# A minibinder for Cys-tRNA(Pro)/Cys-tRNA(Cys) deacylase

Target, the deacylase from Eubacteriales: MAKATKTNVLRHLDALKIPYETREYTVDDDNFDGKLVAEKVDLPAEMIYKTLVLVGDTLPHLVCVIPVELELDLKAVARAAGCKSVHMLPQKDLLPLTGYLRGGCSPIGMKKAFPTFVDSAAQHLERVSVSAGVRGCQVILAVDALVACTKAKFADLCRG

Starting binder, 85 residues: SEELEARVEALIERIDALLDRIFALIMEVQESGEDDEEWIRLQILRQRGEQAVIRLRNRRDEARTRRLYAEKKAELERLEAELAQ

Co-folded model of the target and the binder:
Amino acid sequence: MAKATKTNVLRHLDALKIPYETREYTVDDDNFDGKLVAEKVDLPAEMIYKTLVLVGDTLPHLVCVIPVELELDLKAVARAAGCKSVHMLPQKDLLPLTGYLRGGCSPIGMKKAFPTFVDSAAQHLERVSVSAGVRGCQVILAVDALVACTKAKFADLCRG
Amino acid sequence: SEELEARVEALIERIDALLDRIFALIMEVQESGEDDEEWIRLQILRQRGEQAVIRLRNRRDEARTRRLYAEKKAELERLEAELAQ
């Protein structure tokens, strides 16, 4: 009988009494393609969101949560954040800043409260899937709960 | 294979117990706000432990499970030693 481990993300959700489901999937290579996650967890790809950390000129760090199949529009992100420009956080800085590794970055449970933006596409969903903080585990929760626990704002973040 | 399953589950429980201790230490360090190096060290240990559990849960056949069990038992022993430092 298999048990789900309590990741950092799940411990935060438990403390907030937020209901969730989890999906575990095989991690057997260094392929970080989020589209493969959709196939492995048997969820619509439009529900699966990836978490990206950026650097802005007036916000030292910000978090964008976008559909796994889409890419950031950096100009749109800069506008949403009130920055002139933004760029991706260097990969080497991710663990020291967030506590997460590539492929396991979650908007939930970060050490600091970074400004967080969720792509407006999520407003059409009841539930969303994000990393549970470790590569190989997704957490599924209500969109409103995700927004509440991260204090996120919705914005148009993605290229068409 | 039932005996192997029981051993794998027992190993997972041991790793989960270690992860509980690591999470408690992370919470203490975060609340104090004073030791970023310790926070980072604990996060690395946490990620290693969590990944070990995920890998054990995604086992596919008996031969691979036996190798994985040996690997993750050794990893647990290393994690315990490093945490004690």
């Amino acid at each position: 009988m298999a048990k789900a481990t309590k990741t950092n993300v799940l411990r935060h959700l438990d403390a907030l009494k937020i209901p969730y489901e989890t999906r575990e999937y095989t991690v057997d290579d260094d392929n970080f393609d989020g589209k493969l996650v959709a196939e492995k967890v048997d969820l619509p790809a439009e529900m699966i969101y990836k978490t990206l950390v950026l650097v802005g000129d007036t916000l030292p760090h910000l978090v964008c949560v976008i559909p796994v199949e889409l890419e950031l529009d950096l100009k749109a992100v800069a506008r949403a954040a009130g920055c002139k420009s933004v760029h991706m956080l260097p990969q080497k800085d991710l663990l020291p800043l967030t506590g997460y590794l590539r492929g396991g970055c979650s908007p939930i449970g970060m050490k600091k409260a970074f400004p967080t933006f969720v792509d407006s596409a999520a407003q059409h969903l009841e539930r969303v899937s994000v990393s549970a903080g470790v590569r190989g585990c997704q957490v599924i929760l209500a969109v409103d709960a995700l927004v509440a626990c991260t204090k996120a704002k919705f914005a148009d973040l993605c290229r068409g | 294979s039932e005996e192997l399953e029981a051993r794998v589950e027992a190993l997972i429980e041991r790793i989960d117990a270690l992860l509980d201790r690591i999470f408690a230490l992370i919470m203490e360090v975060q609340e104090s706000g004073e030791d970023d190096e310790e926070w980072i060290r604990l996060q690395i240990l946490r990620q290693r432990g969590e990944q070990a559990v995920i890998r054990l849960r995604n086992r596919r056949d008996e031969a691979r499970t036996r190798r994985l069990y040996a690997e993750k038992k050794a990893e647990l022993e290393r994690l315990e030693a490093e945490l004690a430092q």

Binder helix 2 runs across the site, from target K111 and the L95–L101 stretch to target K3–N8, E24 and the G133–G136 loop. Helix 1 lies against target N8 and R11.

All structures and changes in binding described here are computed predictions, unconfirmed by measurement. Each candidate is made from the best design so far, called the template, and compared with it. Mutations always refer to the binder.

## Helix 2 and the target's N-terminal region

What does R46→L + R57→V do?

Prediction: The effect is strongly negative. In the template, binder R46 touches target N8 and hydrogen-bonds to the G99 backbone, while binder R57 bonds to the target's K3 backbone and forms a salt bridge with E24. Leucine and valine cannot make such polar links, which may be why the binder has no reliable placement.

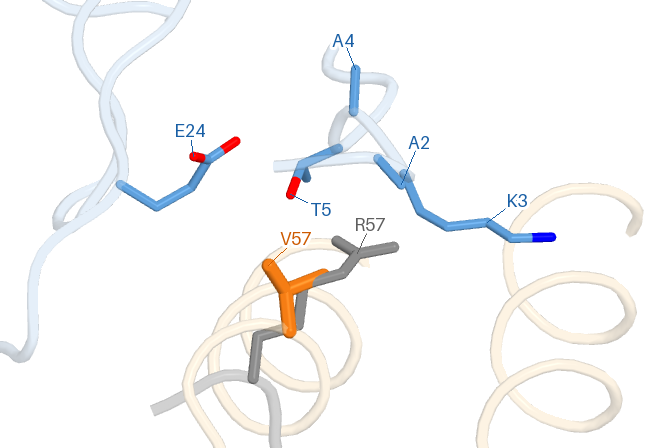
R57→V near target K3, T5 and E24, with the old side chain gray, the new one orange and target residues blue. Throughout, dashed lines are the polar contacts of just the one model drawn; the text goes by what most predictions agree on, which may be fewer bonds.

How does E9→Y + E50→T fare?

Prediction: This pair also has a large negative effect. Binder E9, on helix 1, only grazes the target's N-terminus, whereas E50 lies against target T7 and V134 and hydrogen-bonds to the N8 backbone. Threonine may be too short to do the same, but there is no dependable complex to inspect.

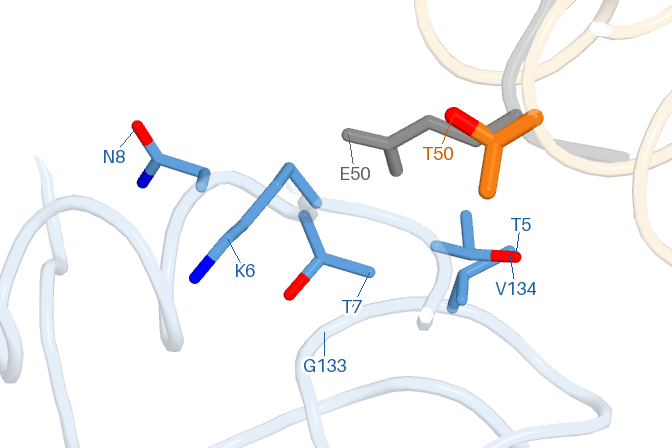
E50→T beside target T7, N8 and V134.

## Along the target's L95–L101 stretch

What follows from Q43→N + Q47→D?

Prediction: The effect is positive, and this candidate becomes the template. Both shorter side chains keep a contact, N43 with target G99 and D47 with target L101. Position 47 gives up hydrogen bonds to the target's G99 and G133 backbone, and binder Q51 loses one to target R135. Compact polar residues may fit better here, though the contacts show no clear cause.

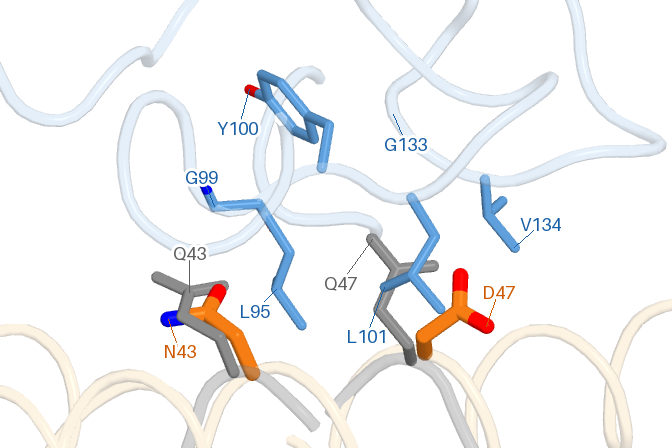
Q43→N + Q47→D near target G99, L101 and G133.

What about I40→V + I44→M?

Prediction: The effect is about neutral, so the template stays. Valine still touches target L95 and P96, and methionine still meets L95, suggesting that this nonpolar patch accepts several hydrophobic shapes. A new salt bridge from binder R55 to target D29 brings no evident net gain.

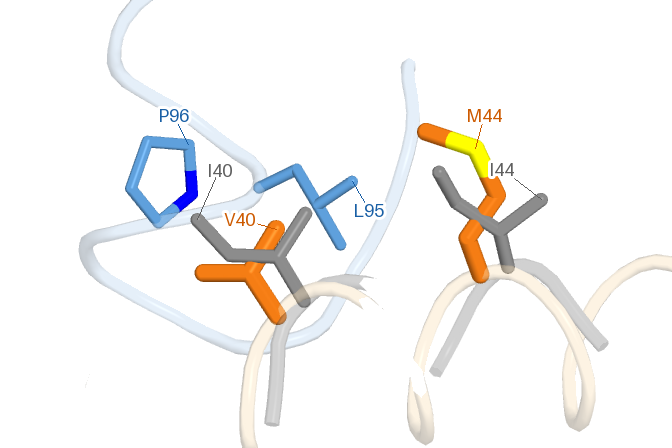
I40→V + I44→M against target L95 and P96.

How does the template respond to W39→Q + E50→T?

Prediction: A strongly negative effect results, with no trustworthy binding arrangement. The broad ring of binder W39 covers target P96, T98, G99 and K111, a surface that glutamine probably cannot match. E50→T also removes the carboxylate at the target's N8 backbone, so either mutation could be responsible.

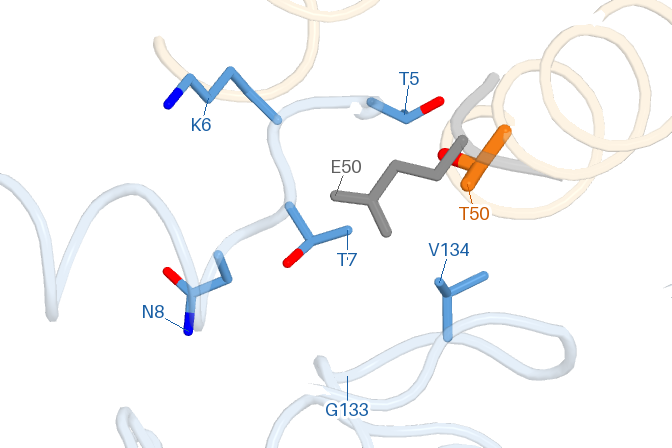
E50→T among target T5, T7, N8 and V134.

What happens with D20→A + Q30→A + N43→F?

Prediction: Together their effect is strongly negative. On helix 1, the alanines give up D20's salt bridge to target R11 and Q30's contact with target K111. F43 reaches target N8 and Y100 as well as G99, but binder W39 leaves target P96. The added aromatic contact apparently does not offset these losses.

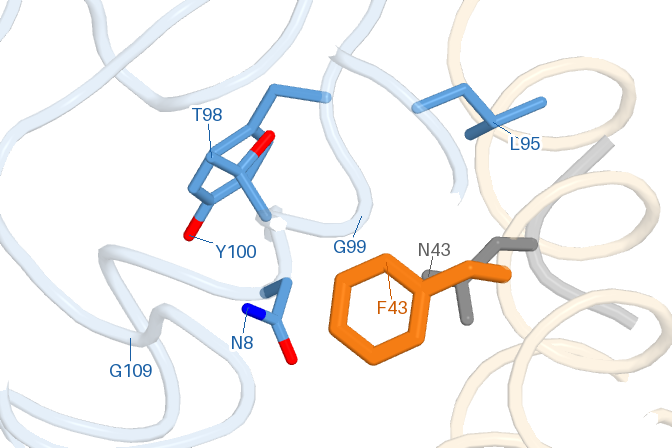
N43→F beside target N8, G99 and Y100.

Where does I40→V + V53→A + E77→A lead?

Prediction: It has a positive effect, and all three mutations enter the template. V40 retains target L95 and P96, A53 retains target T5, and position 77 on helix 3 has no lasting target contact. Binder R57 now rests against T5 too, perhaps given room by the smaller A53, although no mutation is tested alone.

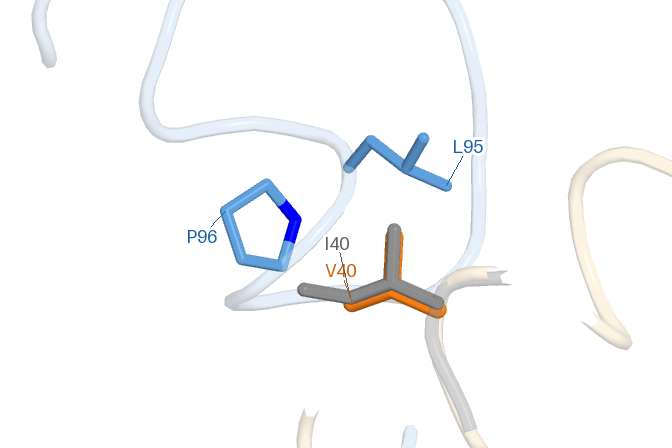
I40→V next to target L95 and P96.

## Around target T5, N8 and E24

What is the effect of F23→E + D36→W + E50→W?

Prediction: It is strongly negative. Position 23 leaves target R11 for T7 and the N8 backbone, and W36 trades a salt bridge with target K111 for contact with P96. W50 reaches target C137 but lacks glutamate's bond to the N8 backbone. The binder shifts, possibly to accommodate the rings, and its R46 loses target N8 and G99.

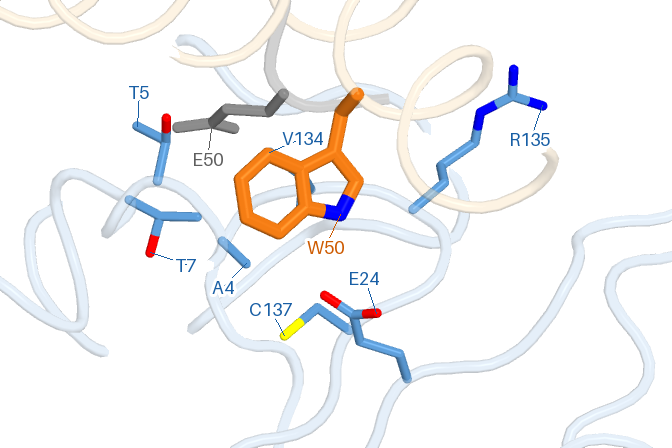
E50→W among target T5, T7, V134 and C137.

How does F23→Y + R57→D compare with the template?

Prediction: The effect is negative. Y23 keeps target R11 and adds N8. D57, however, loses arginine's contacts and hydrogen bonds along target K3–T5 and puts a negative charge beside target E24. Those losses and the repulsion are the likelier explanation.

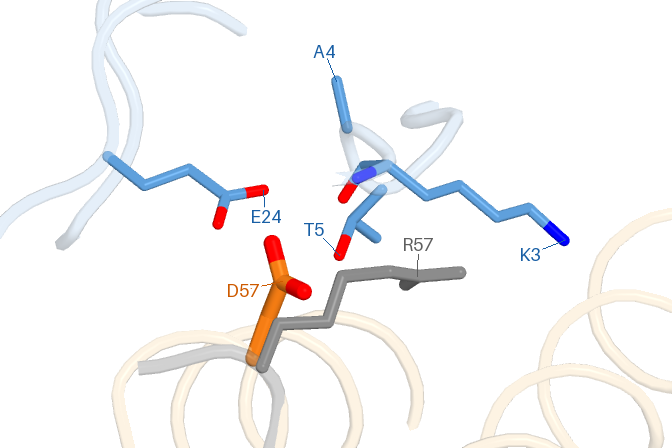
R57→D near target K3, A4, T5 and E24.

What comes of D20→E + E50→R?

Prediction: The pair has a large negative effect. E20 keeps its charge yet loses the salt bridge to target R11. R50 finds new partners in target T5, E24 and R135 but no longer bonds to the N8 backbone. The binder moves, and its N43 and R46 both lose target G99, so the new links seem to come at the expense of the overall fit.

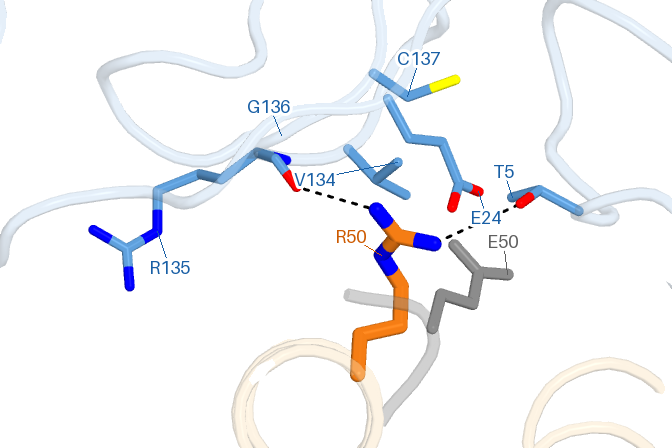
E50→R near target T5, E24, V134 and R135, with the old binder laid onto the new pose.

## The margins of the interface

What does E31→A + R55→A + R64→Q change?

Prediction: The effect is positive, making this the new template. These positions, one on each helix, lose their charges and hold no steady contact with the target before or after. Elsewhere, binder F23 gains target N8 and binder M27 gains target H12, while R57 loses its bond to the target's K3 backbone. Any benefit appears indirect.

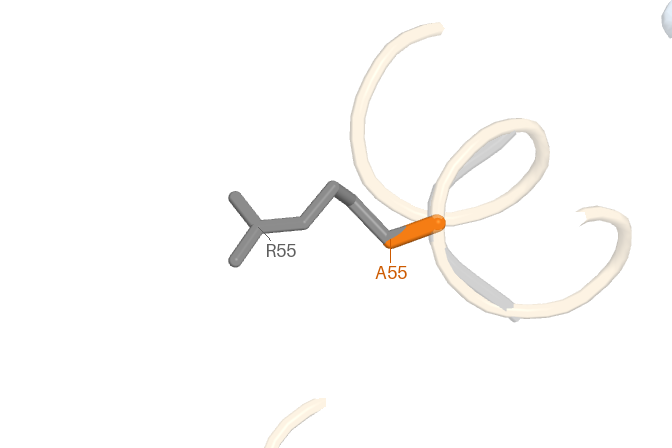
R55→A, with no target residue close enough to draw.

And A24→P + K72→Y?

Prediction: A positive effect carries both mutations into the template. Neither position 24 on helix 1 nor position 72 on helix 3 engages the target, with either side chain, though binder R57 regains its bond to the target's K3 backbone. Proline usually strains a helix, and the contacts do not explain this result.

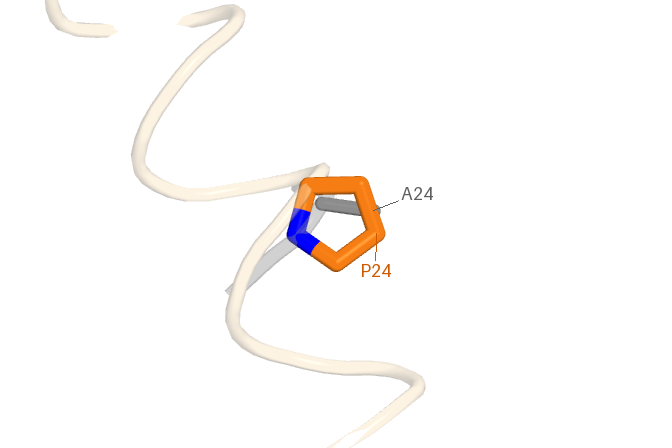
A24→P, with no target residue near enough to show.

## Both helices at target N8 and R11

How does L19→E + F23→Q + N43→K turn out?

Prediction: The effect is strongly negative, and the binder cannot be placed reliably. In the template, L19 brushes target R11, F23 lies against target N8 and R11, and N43 sits on target G99. Losing helix 1's nonpolar surface could matter, as could crowding G99 with a long lysine.

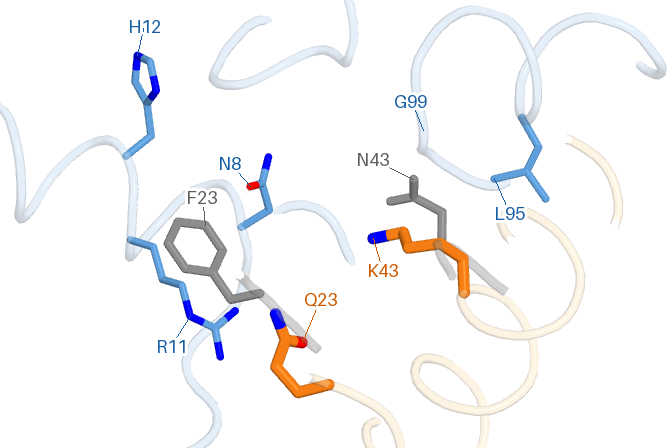
F23→Q + N43→K near target N8, R11 and G99.

What results from D20→W + F23→Q?

Prediction: Here the effect is negative. W20 only skims target R11, where aspartate forms a salt bridge, and Q23 keeps R11 but loses target N8. Binder M27, Q30 and R46 also lose contacts, suggesting that the loosening spreads beyond the mutated positions.

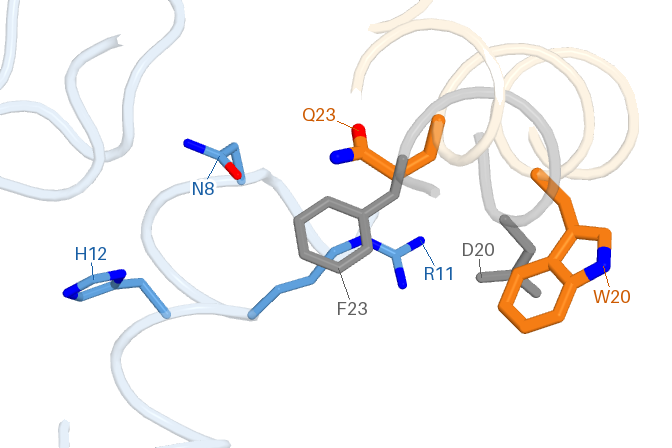
D20→W + F23→Q beside target N8, R11 and H12.

What does E50→Q + L68→V do?

Prediction: Its effect is negative. Q50 keeps target V134 but bonds to the backbone of K6 instead of N8, and binder M27 and Q30 lose links to the target. Position 68 on helix 3 stays out of contact, so the likelier cause is replacing a carboxylate, well suited to a backbone NH, with a neutral amide.

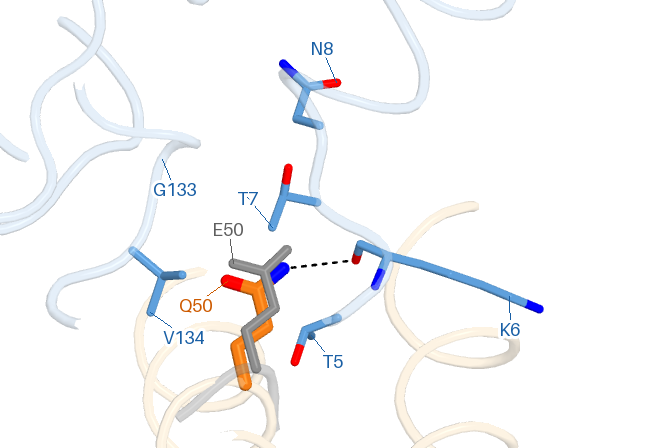
E50→Q near target K6, N8 and V134.

## The whole interface

The best design is the template produced by A24→P + K72→Y, and its predicted binding is far better than that of the starting binder. It carries A24→P + E31→A + I40→V + Q43→N + Q47→D + V53→A + R55→A + R64→Q + K72→Y + E77→A.

Final sequence: SEELEARVEALIERIDALLDRIFPLIMEVQASGEDDEEWVRLNILRDRGEQAAIALRNRRDEAQTRRLYAEYKAELARLEAELAQ

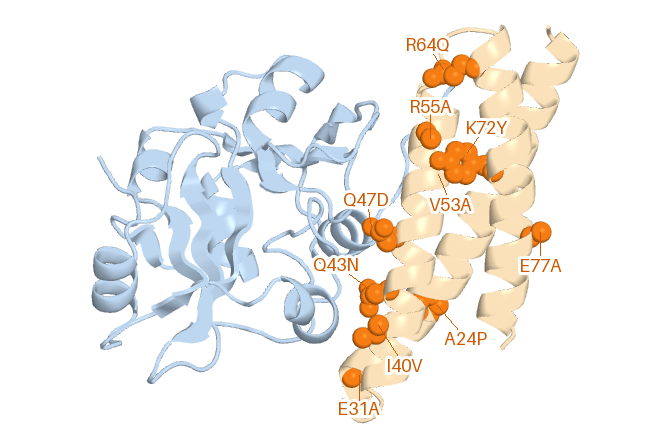
The final complex, with the target pale blue, the binder pale orange and side chains that differ from the start as orange spheres.

The predictions favor a helix 2 with glutamate at 50 for the target's N8 backbone, arginine at 46 for its G99 and G133 backbone, and arginine at 57 along its K3–T5 loop. They favor a broad aromatic at 39 and hydrophobic residues at 40 and 44 over target L95–G99, compact polar residues at 43 and 47, and a small one at 53. Binder D20 and D36 supply acids for target R11 and K111, while an aromatic at 23 covers target N8 and R11.

Because mutations come in groups, these preferences are inferences. The predictions argue against replacing binder E50, putting bulky or long side chains at 43, placing an acid at 57 beside target E24, or giving up the salt bridge to target R11.